User: The target is an Arm DNA-binding domain-containing protein from Cytophagales.

Target sequence: MASIDVLLYTSKVLKNGEHPIMVRLIKDRKPKYISVGMSCSKAMWDDKKNLPAKKHPLATEMIIKIERTKTDARRLLMQLEDEKASFTAEEFTKKLKNQVNV

Starting nanobody, numbered sequentially: EVKLVESGGGLVQPGGSLRLSCAASGSDDGLYVMGWYRQTPGKQRDLVADIIFEVYIRYGDSVKGRFTISRDNTKNTVYLQMNSLKPEDTAVYYCYGESPYGEVYWGQGTQVTVSS

Modelled complex:
């Protein structure tokens, strides 16, 4: 069964010194990563919740975008699992962006 | 352990109204997201409405303007007021919740049937 979670992708350092926030899909023990389009420093990240800390000046906006991305990814995953479709991370990401119209 | 308990489903005539409720229990930190999905036989679950915290609301296109989601954080309860019901609103309605730690919860579902 597949799962969706969120992480700060600390293996990558962006030009501003921060790390990208990623939604991670795990299917058949293989991770697939979807960019949220936002970044965060380690200092402003809540490791227990895997979200920006409440003290982050953009915390509310970032949490909303993260939760929307997670929810959209779960909706698409349920659709694909019901159809028993195979998919790549690229295909999943492309379909997820098209799902924005719904 | 978190549990979601739905109530308020039933049979109603076209044009009628129903109010669904979903109470969450067992969540010490509360739920960041609560909402409603619906499913008809042979189709995937689809978003009806959700609310992040108490403020950031989203509706499915087919229900916008007719349905209203609201939330009472003091009771950990989300409500769905369904007005101007149509036969195509017939479905099993599932409560949805997500904790601050990313844990996802579903209710058992409540049947809504709109038929003359």
């Amino acid at each position: 069964m597949a799962s969706i979670d969120v992480l700060l992708y600390t293996s990558k350092v962006l030009k501003n010194g921060e790390h990208p926030i990623m939604v991670r899909l795990i299917k058949d023990r293989k991770p697939k990563y979807i960019s949220v389009g936002m970044s965060c420093s380690k200092a402003m990240w809540d490791d227990k919740k895997n979200l920006p800390a409440k003290k982050h000046p953009l915390a509310t906006e970032m949490i909303i975008k993260i939760e929307r991305t997670k929810t959209d990814a779960r909706r698409l995953l349920m659709q694909l699992e019901d159809e028993k479709a195979s998919f790549t991370a690229e295909e999943f990401t492309k379909k997820l962006k098209n799902q924005v119209n719904v | 352990e978190v549990k979601l308990v739905e109530s308020g489903g039933g049979l109603v005539q076209p044009g009628g109204s129903l109010r669904l409720s979903c109470a969450a229990s067992g969540s010490d930190d509360g739920l960041y997201v609560m909402g409603w999905y619906r499913q008809t036989p042979g189709k995937q679950r689809d978003l009806v409405a959700d609310i992040i915290f108490e403020v950031y609301i989203r509706y499915g296109d087919s229900v916008k303007g007719r349905f209203t989601i609201s939330r009472d954080n003091t009771k950990n309860t989300v409500y769905l007021q369904m007005n101007s019901l149509k036969p195509e609103d017939t479905a099993v309605y599932y409560c949805y919740g997500e904790s601050p730690y990313g844990e996802v919860y579903w209710g058992q579902g409540t049947q809504v049937t709109v038929s003359s």

Expert: All structures and outcomes here come from computed predictions, not measurements.

User: What happens when the binder takes Y32F and E98Y?

Expert: The predicted effect is negative. Binder Tyr32 hydrogen-bonds to target Lys49 and rests against Leu51, while binder Glu98 forms salt bridges with target Lys70 and Arg74. The swaps remove the hydroxyl and the charge, and either loss could matter. The variant cannot be placed reliably, so the start remains the working design.

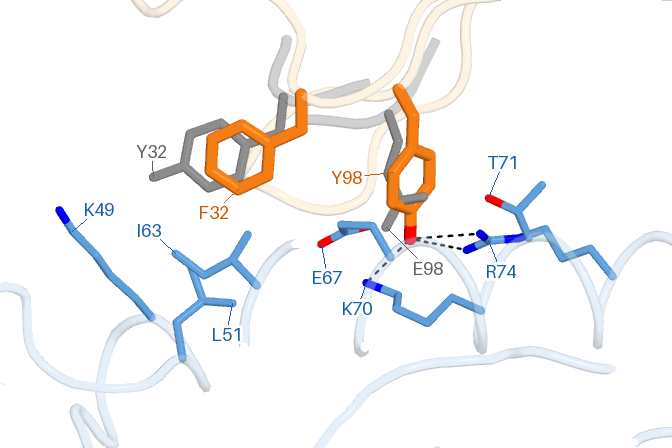
Y32F and E98Y near target Lys49, Lys70 and Arg74, with old side chains gray, new ones orange and target residues blue. In every panel, a dashed line is a polar contact in that particular model; the description keeps to bonds found in a majority of the models.

User: What about V33N with E98V?

Expert: This pair underperforms in silico and is dropped. Binder Val33, which lies against target Glu67, turns polar, and Glu98 again loses its charge. That shared loss suggests the salt bridges matter, but neither step isolates it, and the new contacts are uncertain.

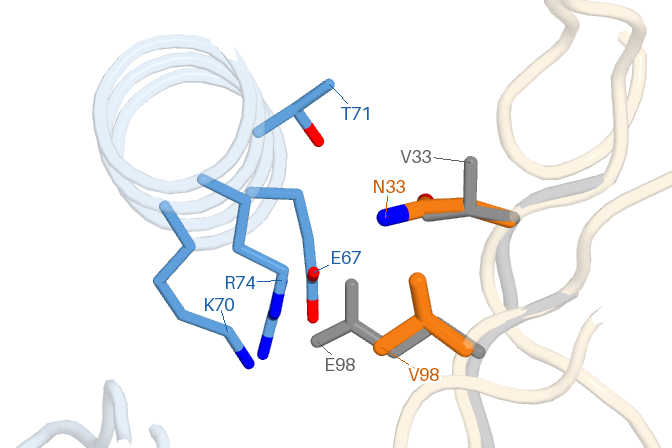
V33N and E98V overlaid on the earlier pose, near target Glu67, Lys70 and Arg74.

User: And Y32L with I52Y?

Expert: The variant is less likely to bind, by the model. Binder Ile52 in CDR2 sits against Ile64 and Arg68 on a target helix. Tyrosine may be too bulky there, but without a dependable pose I cannot separate that from losing binder Tyr32.

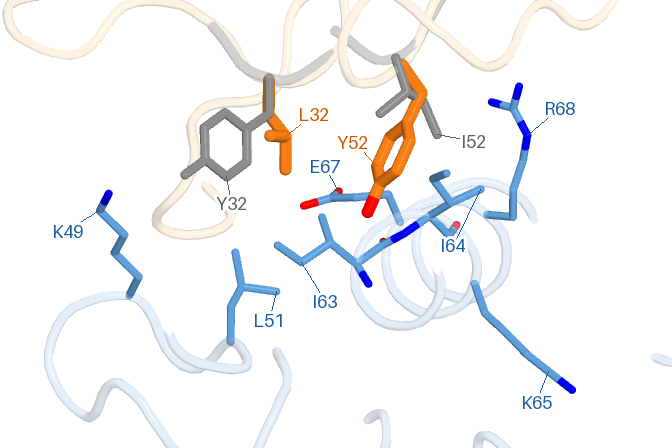
Y32L and I52Y overlaid on the earlier pose, near target Lys49, Leu51, Ile64 and Arg68.

User: What does Y56F do alone?

Expert: It is predicted to weaken binding, so Tyr56 stays. This CDR2 residue touches target Thr60 and Ile64 and has a backbone hydrogen bond with Arg68. Phenylalanine lacks only the hydroxyl, hinting that a polar group on the ring helps, though no trustworthy pose shows how.

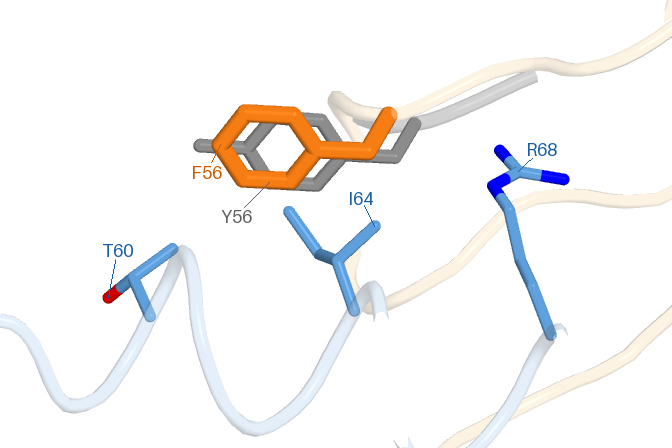
Y56F beside target Thr60, Ile64 and Arg68.

User: How do Y32E and Y96L fare?

Expert: They underperform in silico, leaving the placement unclear. The binder gives up two tyrosines that hydrogen-bond to the target, Tyr32 to Lys49 and Tyr96 to Arg74. Either swap could be responsible.

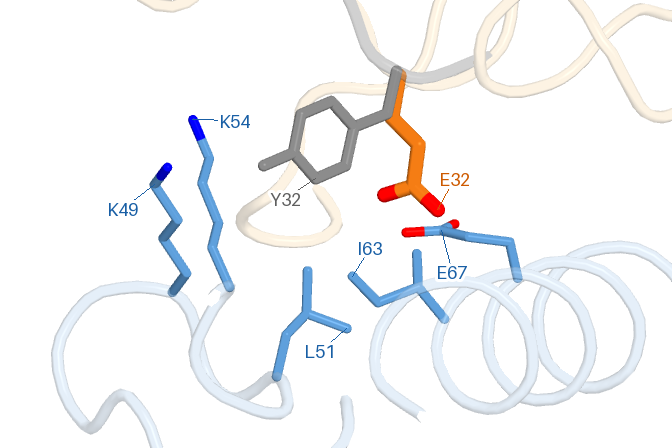
Y32E overlaid on the earlier pose, near target Lys49, Leu51 and Glu67.

User: What about D50L?

Expert: Its predicted effect is negative. Binder Asp50 in CDR2 forms a salt bridge with target Arg68. Leucine's contacts are unresolved, but it is similarly branched and uncharged, so the missing charge pairing is the likely cause.

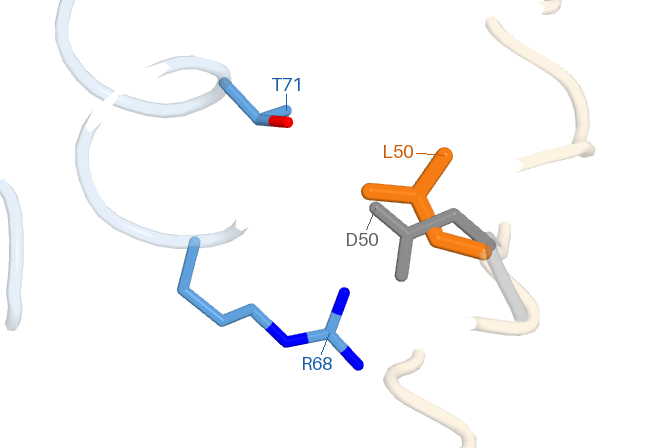
D50L overlaid on the earlier pose, near target Arg68 and Thr71.

User: And I52Q with Y56N?

Expert: By the model, binding becomes less likely. Binder Ile52 and Tyr56 both cover target Ile64. Polar amides probably suit that greasy spot poorly, although no firm pose emerges and neither swap can be singled out.

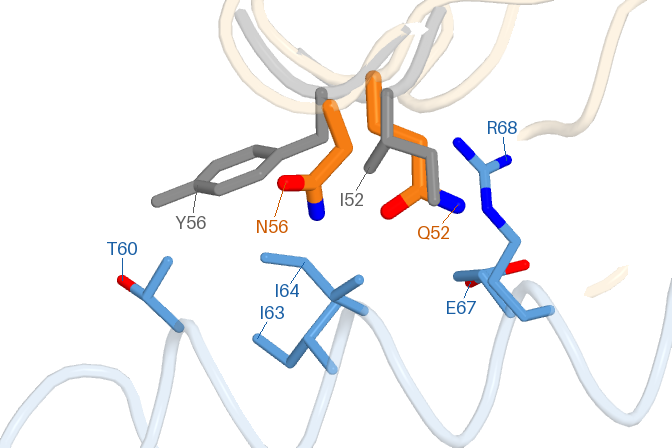
I52Q and Y56N overlaid on the earlier pose, near target Thr60, Ile64 and Arg68.

User: What comes of I57P with G102V?

Expert: The step is predicted to weaken binding. Binder Ile57 only grazes target Arg68, as binder Gly102 does target Lys70 and Arg74, so the old contacts explain little, and the new ones are unknown. Proline or branched valine might strain its loop.

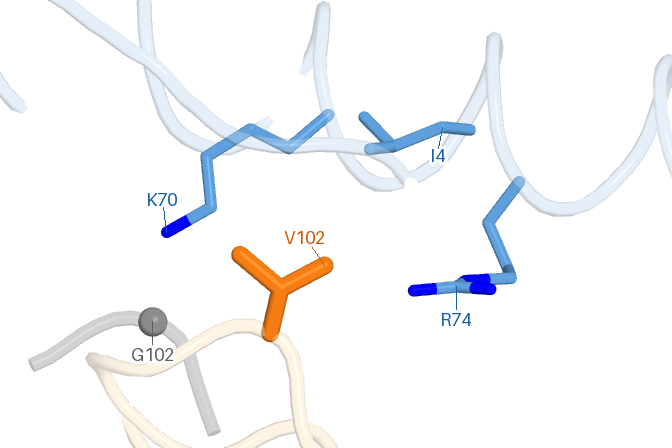
G102V beside target Ile4, Lys70 and Arg74.

User: How about I52H?

Expert: It underperforms in silico, and the working design is still the start. A polar ring may fit target Ile64 and Arg68 less well than the binder's isoleucine does, though the model offers no reliable arrangement to check.

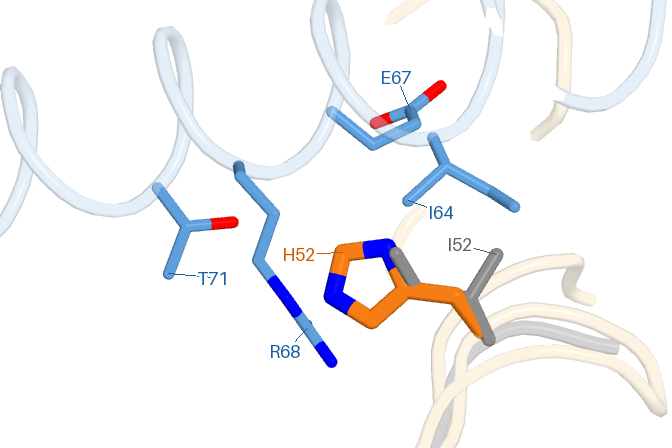
I52H overlaid on the earlier pose, near target Ile64, Glu67 and Arg68.

User: What do I57T and R58K do?

Expert: The predicted effect is positive, and both enter the working design. Binder Thr57 skims target Arg68 as isoleucine does. Binder Lys58, like the arginine it replaces, leans on target Arg68 and forms a salt bridge with Asp72, close to the positive charges of Arg68 and Arg75.

Elsewhere, binder Ile52 gains contact with target Glu67, and binder Phe53 with target Ile64. Binder Tyr32 loses its hydrogen bond to target Lys49, and binder Tyr37 leaves target Arg75. CDR2 may settle more snugly on the helix, but neither swap alone can take the credit.

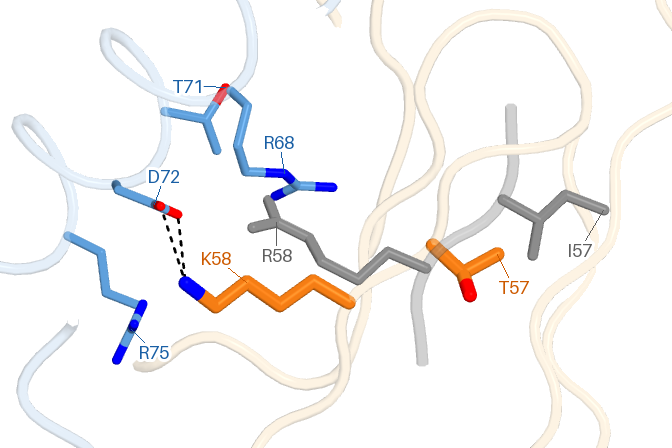
I57T and R58K beside target Arg68, Asp72 and Arg75.

User: What about D50W?

Expert: This variant is far less likely to bind, by the model, and has no credible pose. Tryptophan removes the binder's salt bridge to target Arg68 and adds considerable bulk. Together with D50L, it suggests the acid is needed, and Asp50 stays.

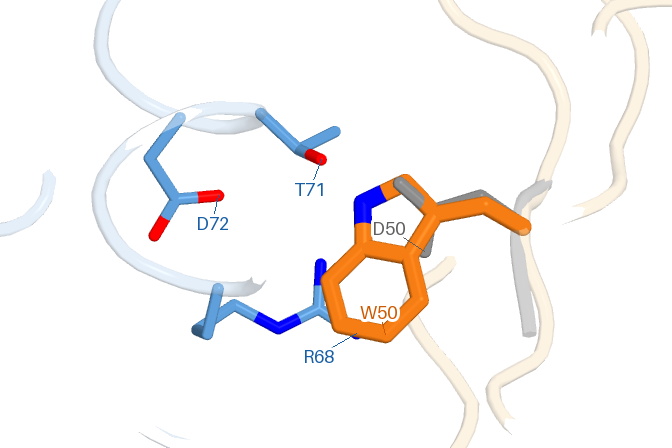
D50W overlaid on the earlier pose, near target Arg68, Thr71 and Asp72.

User: And I52V?

Expert: It is predicted to weaken binding sharply, so it is discarded. Binder Ile52 now touches target Ile64, Glu67 and Arg68. Valine is just one carbon smaller, yet its placement is uncertain. With histidine also unfavorable, I infer that this spot needs isoleucine's size and shape as well as its hydrophobicity.

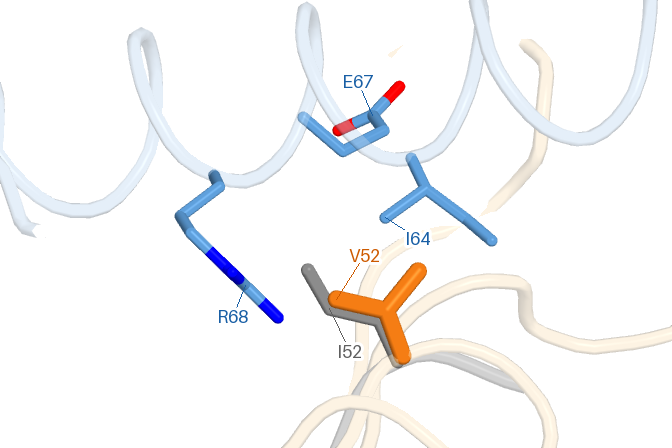
I52V beside target Ile64, Glu67 and Arg68.

User: How does F53T with K58R fare?

Expert: The predicted effect is strongly negative, and neither is kept. F53T removes the binder ring that covers target Ile63 and Ile64, while K58R restores arginine near target Arg68 and Arg75. Lost hydrophobic contact, the reversal or both may be responsible, with no settled pose to tell.

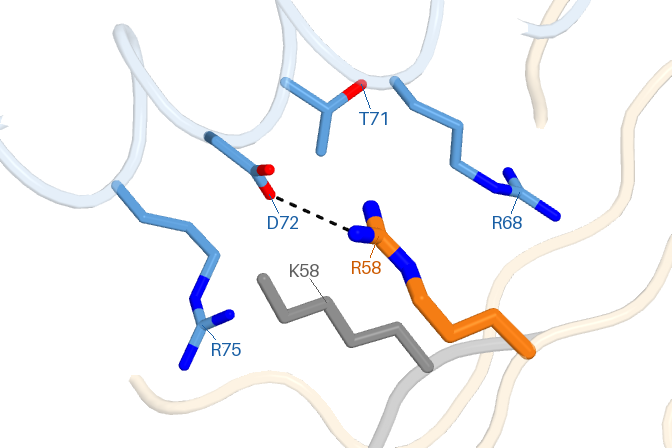
K58R beside target Arg68, Asp72 and Arg75.

User: What does G102N do?

Expert: It outperforms the working design in silico and is carried forward. Binder Gly102 in CDR3 hardly reaches target Lys70 and Arg74. Asparagine hydrogen-bonds to both and to the backbone of target Ile4, and rests against Asp5. Binder Asp46 also gains a hydrogen bond to target Gln79. An amide can both donate and accept hydrogen bonds, which probably suits this polar patch in a way that glycine and the earlier valine cannot.

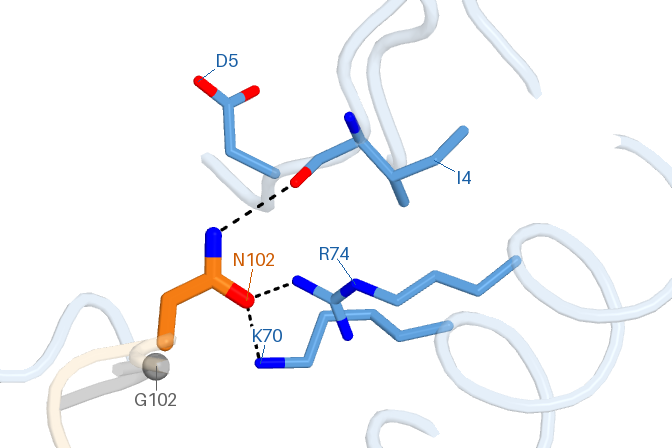
G102N beside target Ile4, Asp5, Lys70 and Arg74.

User: What about Y32L with Y56H?

Expert: The pair is predicted to strengthen binding and joins the working design. In CDR1, Tyr32's contacts with target Leu51 and Ile63 give way to Leu32 lying against target Glu67. Binder His56 keeps tyrosine's contacts with target Ile64 and Arg68 and adds a hydrogen bond to Arg68.

That fits a preference for a polar ring, which neither phenylalanine nor asparagine supplies. Still, neither swap is tested alone, and Y32L also appears in the unfavorable step with I52Y, so their shares are unknown.

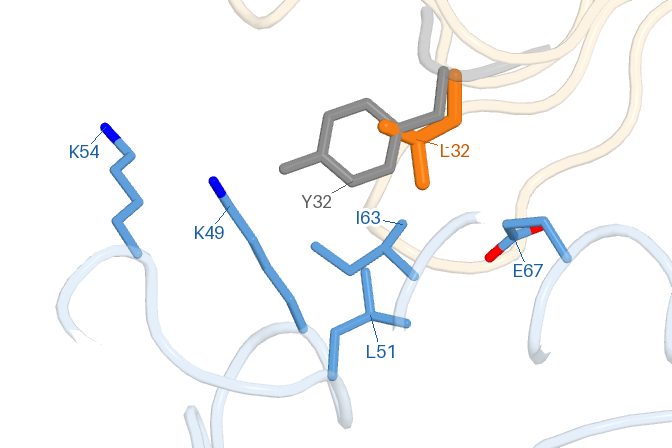
Y32L beside target Leu51, Ile63 and Glu67.

User: And F53R?

Expert: The predicted effect is neutral, so Phe53 stays. Its ring covers target Thr60, Ile63 and Ile64, whereas arginine only brushes the two isoleucines. New contacts may compensate: binder Leu32 meets target Ile63, binder His56 gains a backbone hydrogen bond with target Arg68, and binder Glu98 hydrogen-bonds to target Thr71.

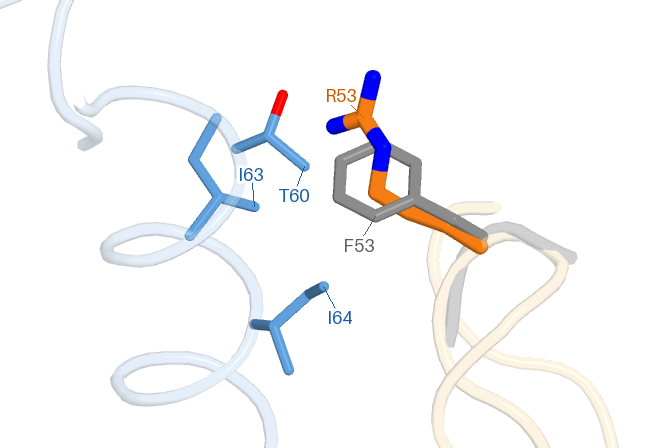
F53R beside target Thr60, Ile63 and Ile64.

User: What does L31F do?

Expert: Predicted binding is essentially unchanged, and the swap is not adopted. Neither side chain at this CDR1 position makes lasting contact with the target, which probably explains the tie.

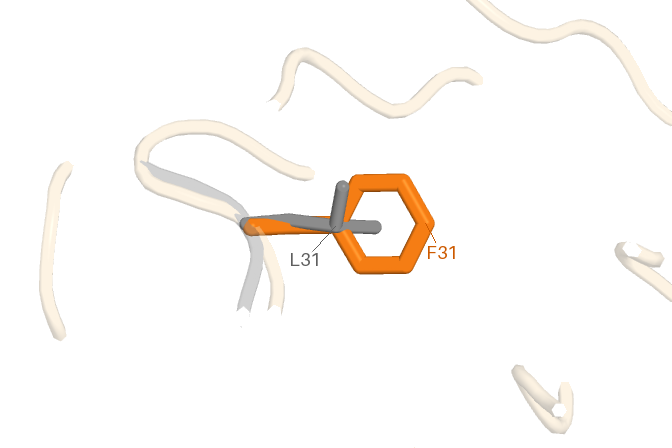
L31F, with no target residue close enough to draw.

User: How about Y101E with E103T?

Expert: This step underperforms in silico and is set aside. Binder Tyr101 lies against target Lys48 and Lys49, but glutamate scarcely reaches Lys49 despite its opposite charge. Binder position 103 has no consistent contact either way, and binder Glu98 gains a hydrogen bond to target Thr71. Losing the ring along the lysines is the likelier cause, though E103T cannot be excluded.

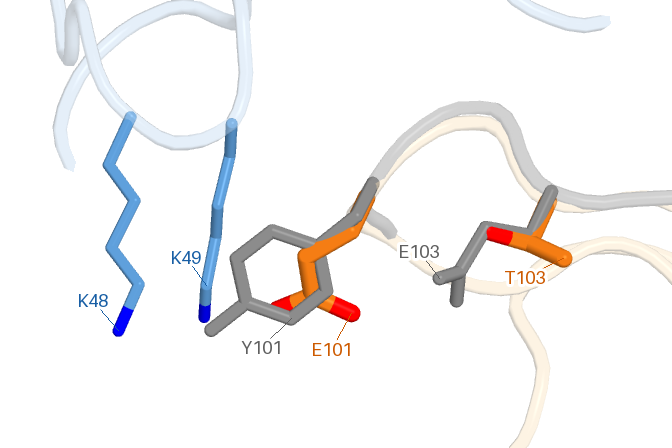
Y101E and E103T, with target Lys48 and Lys49.

User: Which design is best overall?

Expert: The one carrying Y32L, Y56H, I57T, R58K and G102N. It far outperforms the start in silico, and its interface is predicted with moderate confidence.

Final sequence: EVKLVESGGGLVQPGGSLRLSCAASGSDDGLLVMGWYRQTPGKQRDLVADIIFEVHTKYGDSVKGRFTISRDNTKNTVYLQMNSLKPEDTAVYYCYGESPYNEVYWGQGTQVTVSS

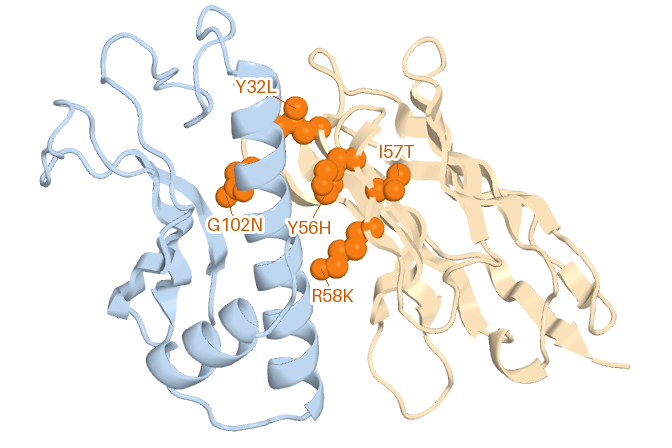
The final complex, with the target pale blue, the binder pale orange and side chains that differ from the start as orange spheres.

User: What does this target want from a binder?

Expert: Along the target helix, the predictions favor binder Ile52 and a polar ring such as His56 against target Ile64 and Arg68. Binder Phe53 covers target Ile63 and Ile64, though arginine does about as well, and binder Leu32 and Val33 meet target Glu67.

They also favor matched charges: binder Asp50 with target Arg68, binder Lys58 with target Asp72, and probably binder Glu98 with target Lys70 and Arg74. Binder Asp46 pairs with target Arg75 but is untested. In CDR3, they favor a hydrogen-bonding amide at 102 and, apparently, an aromatic ring at 101.

The predictions argue against hydrophobic replacements for binder Asp50, resizing Ile52 or making it polar, and a nonpolar ring at 56. On the weaker evidence of paired swaps, they also discourage removing binder Glu98 or Tyr101.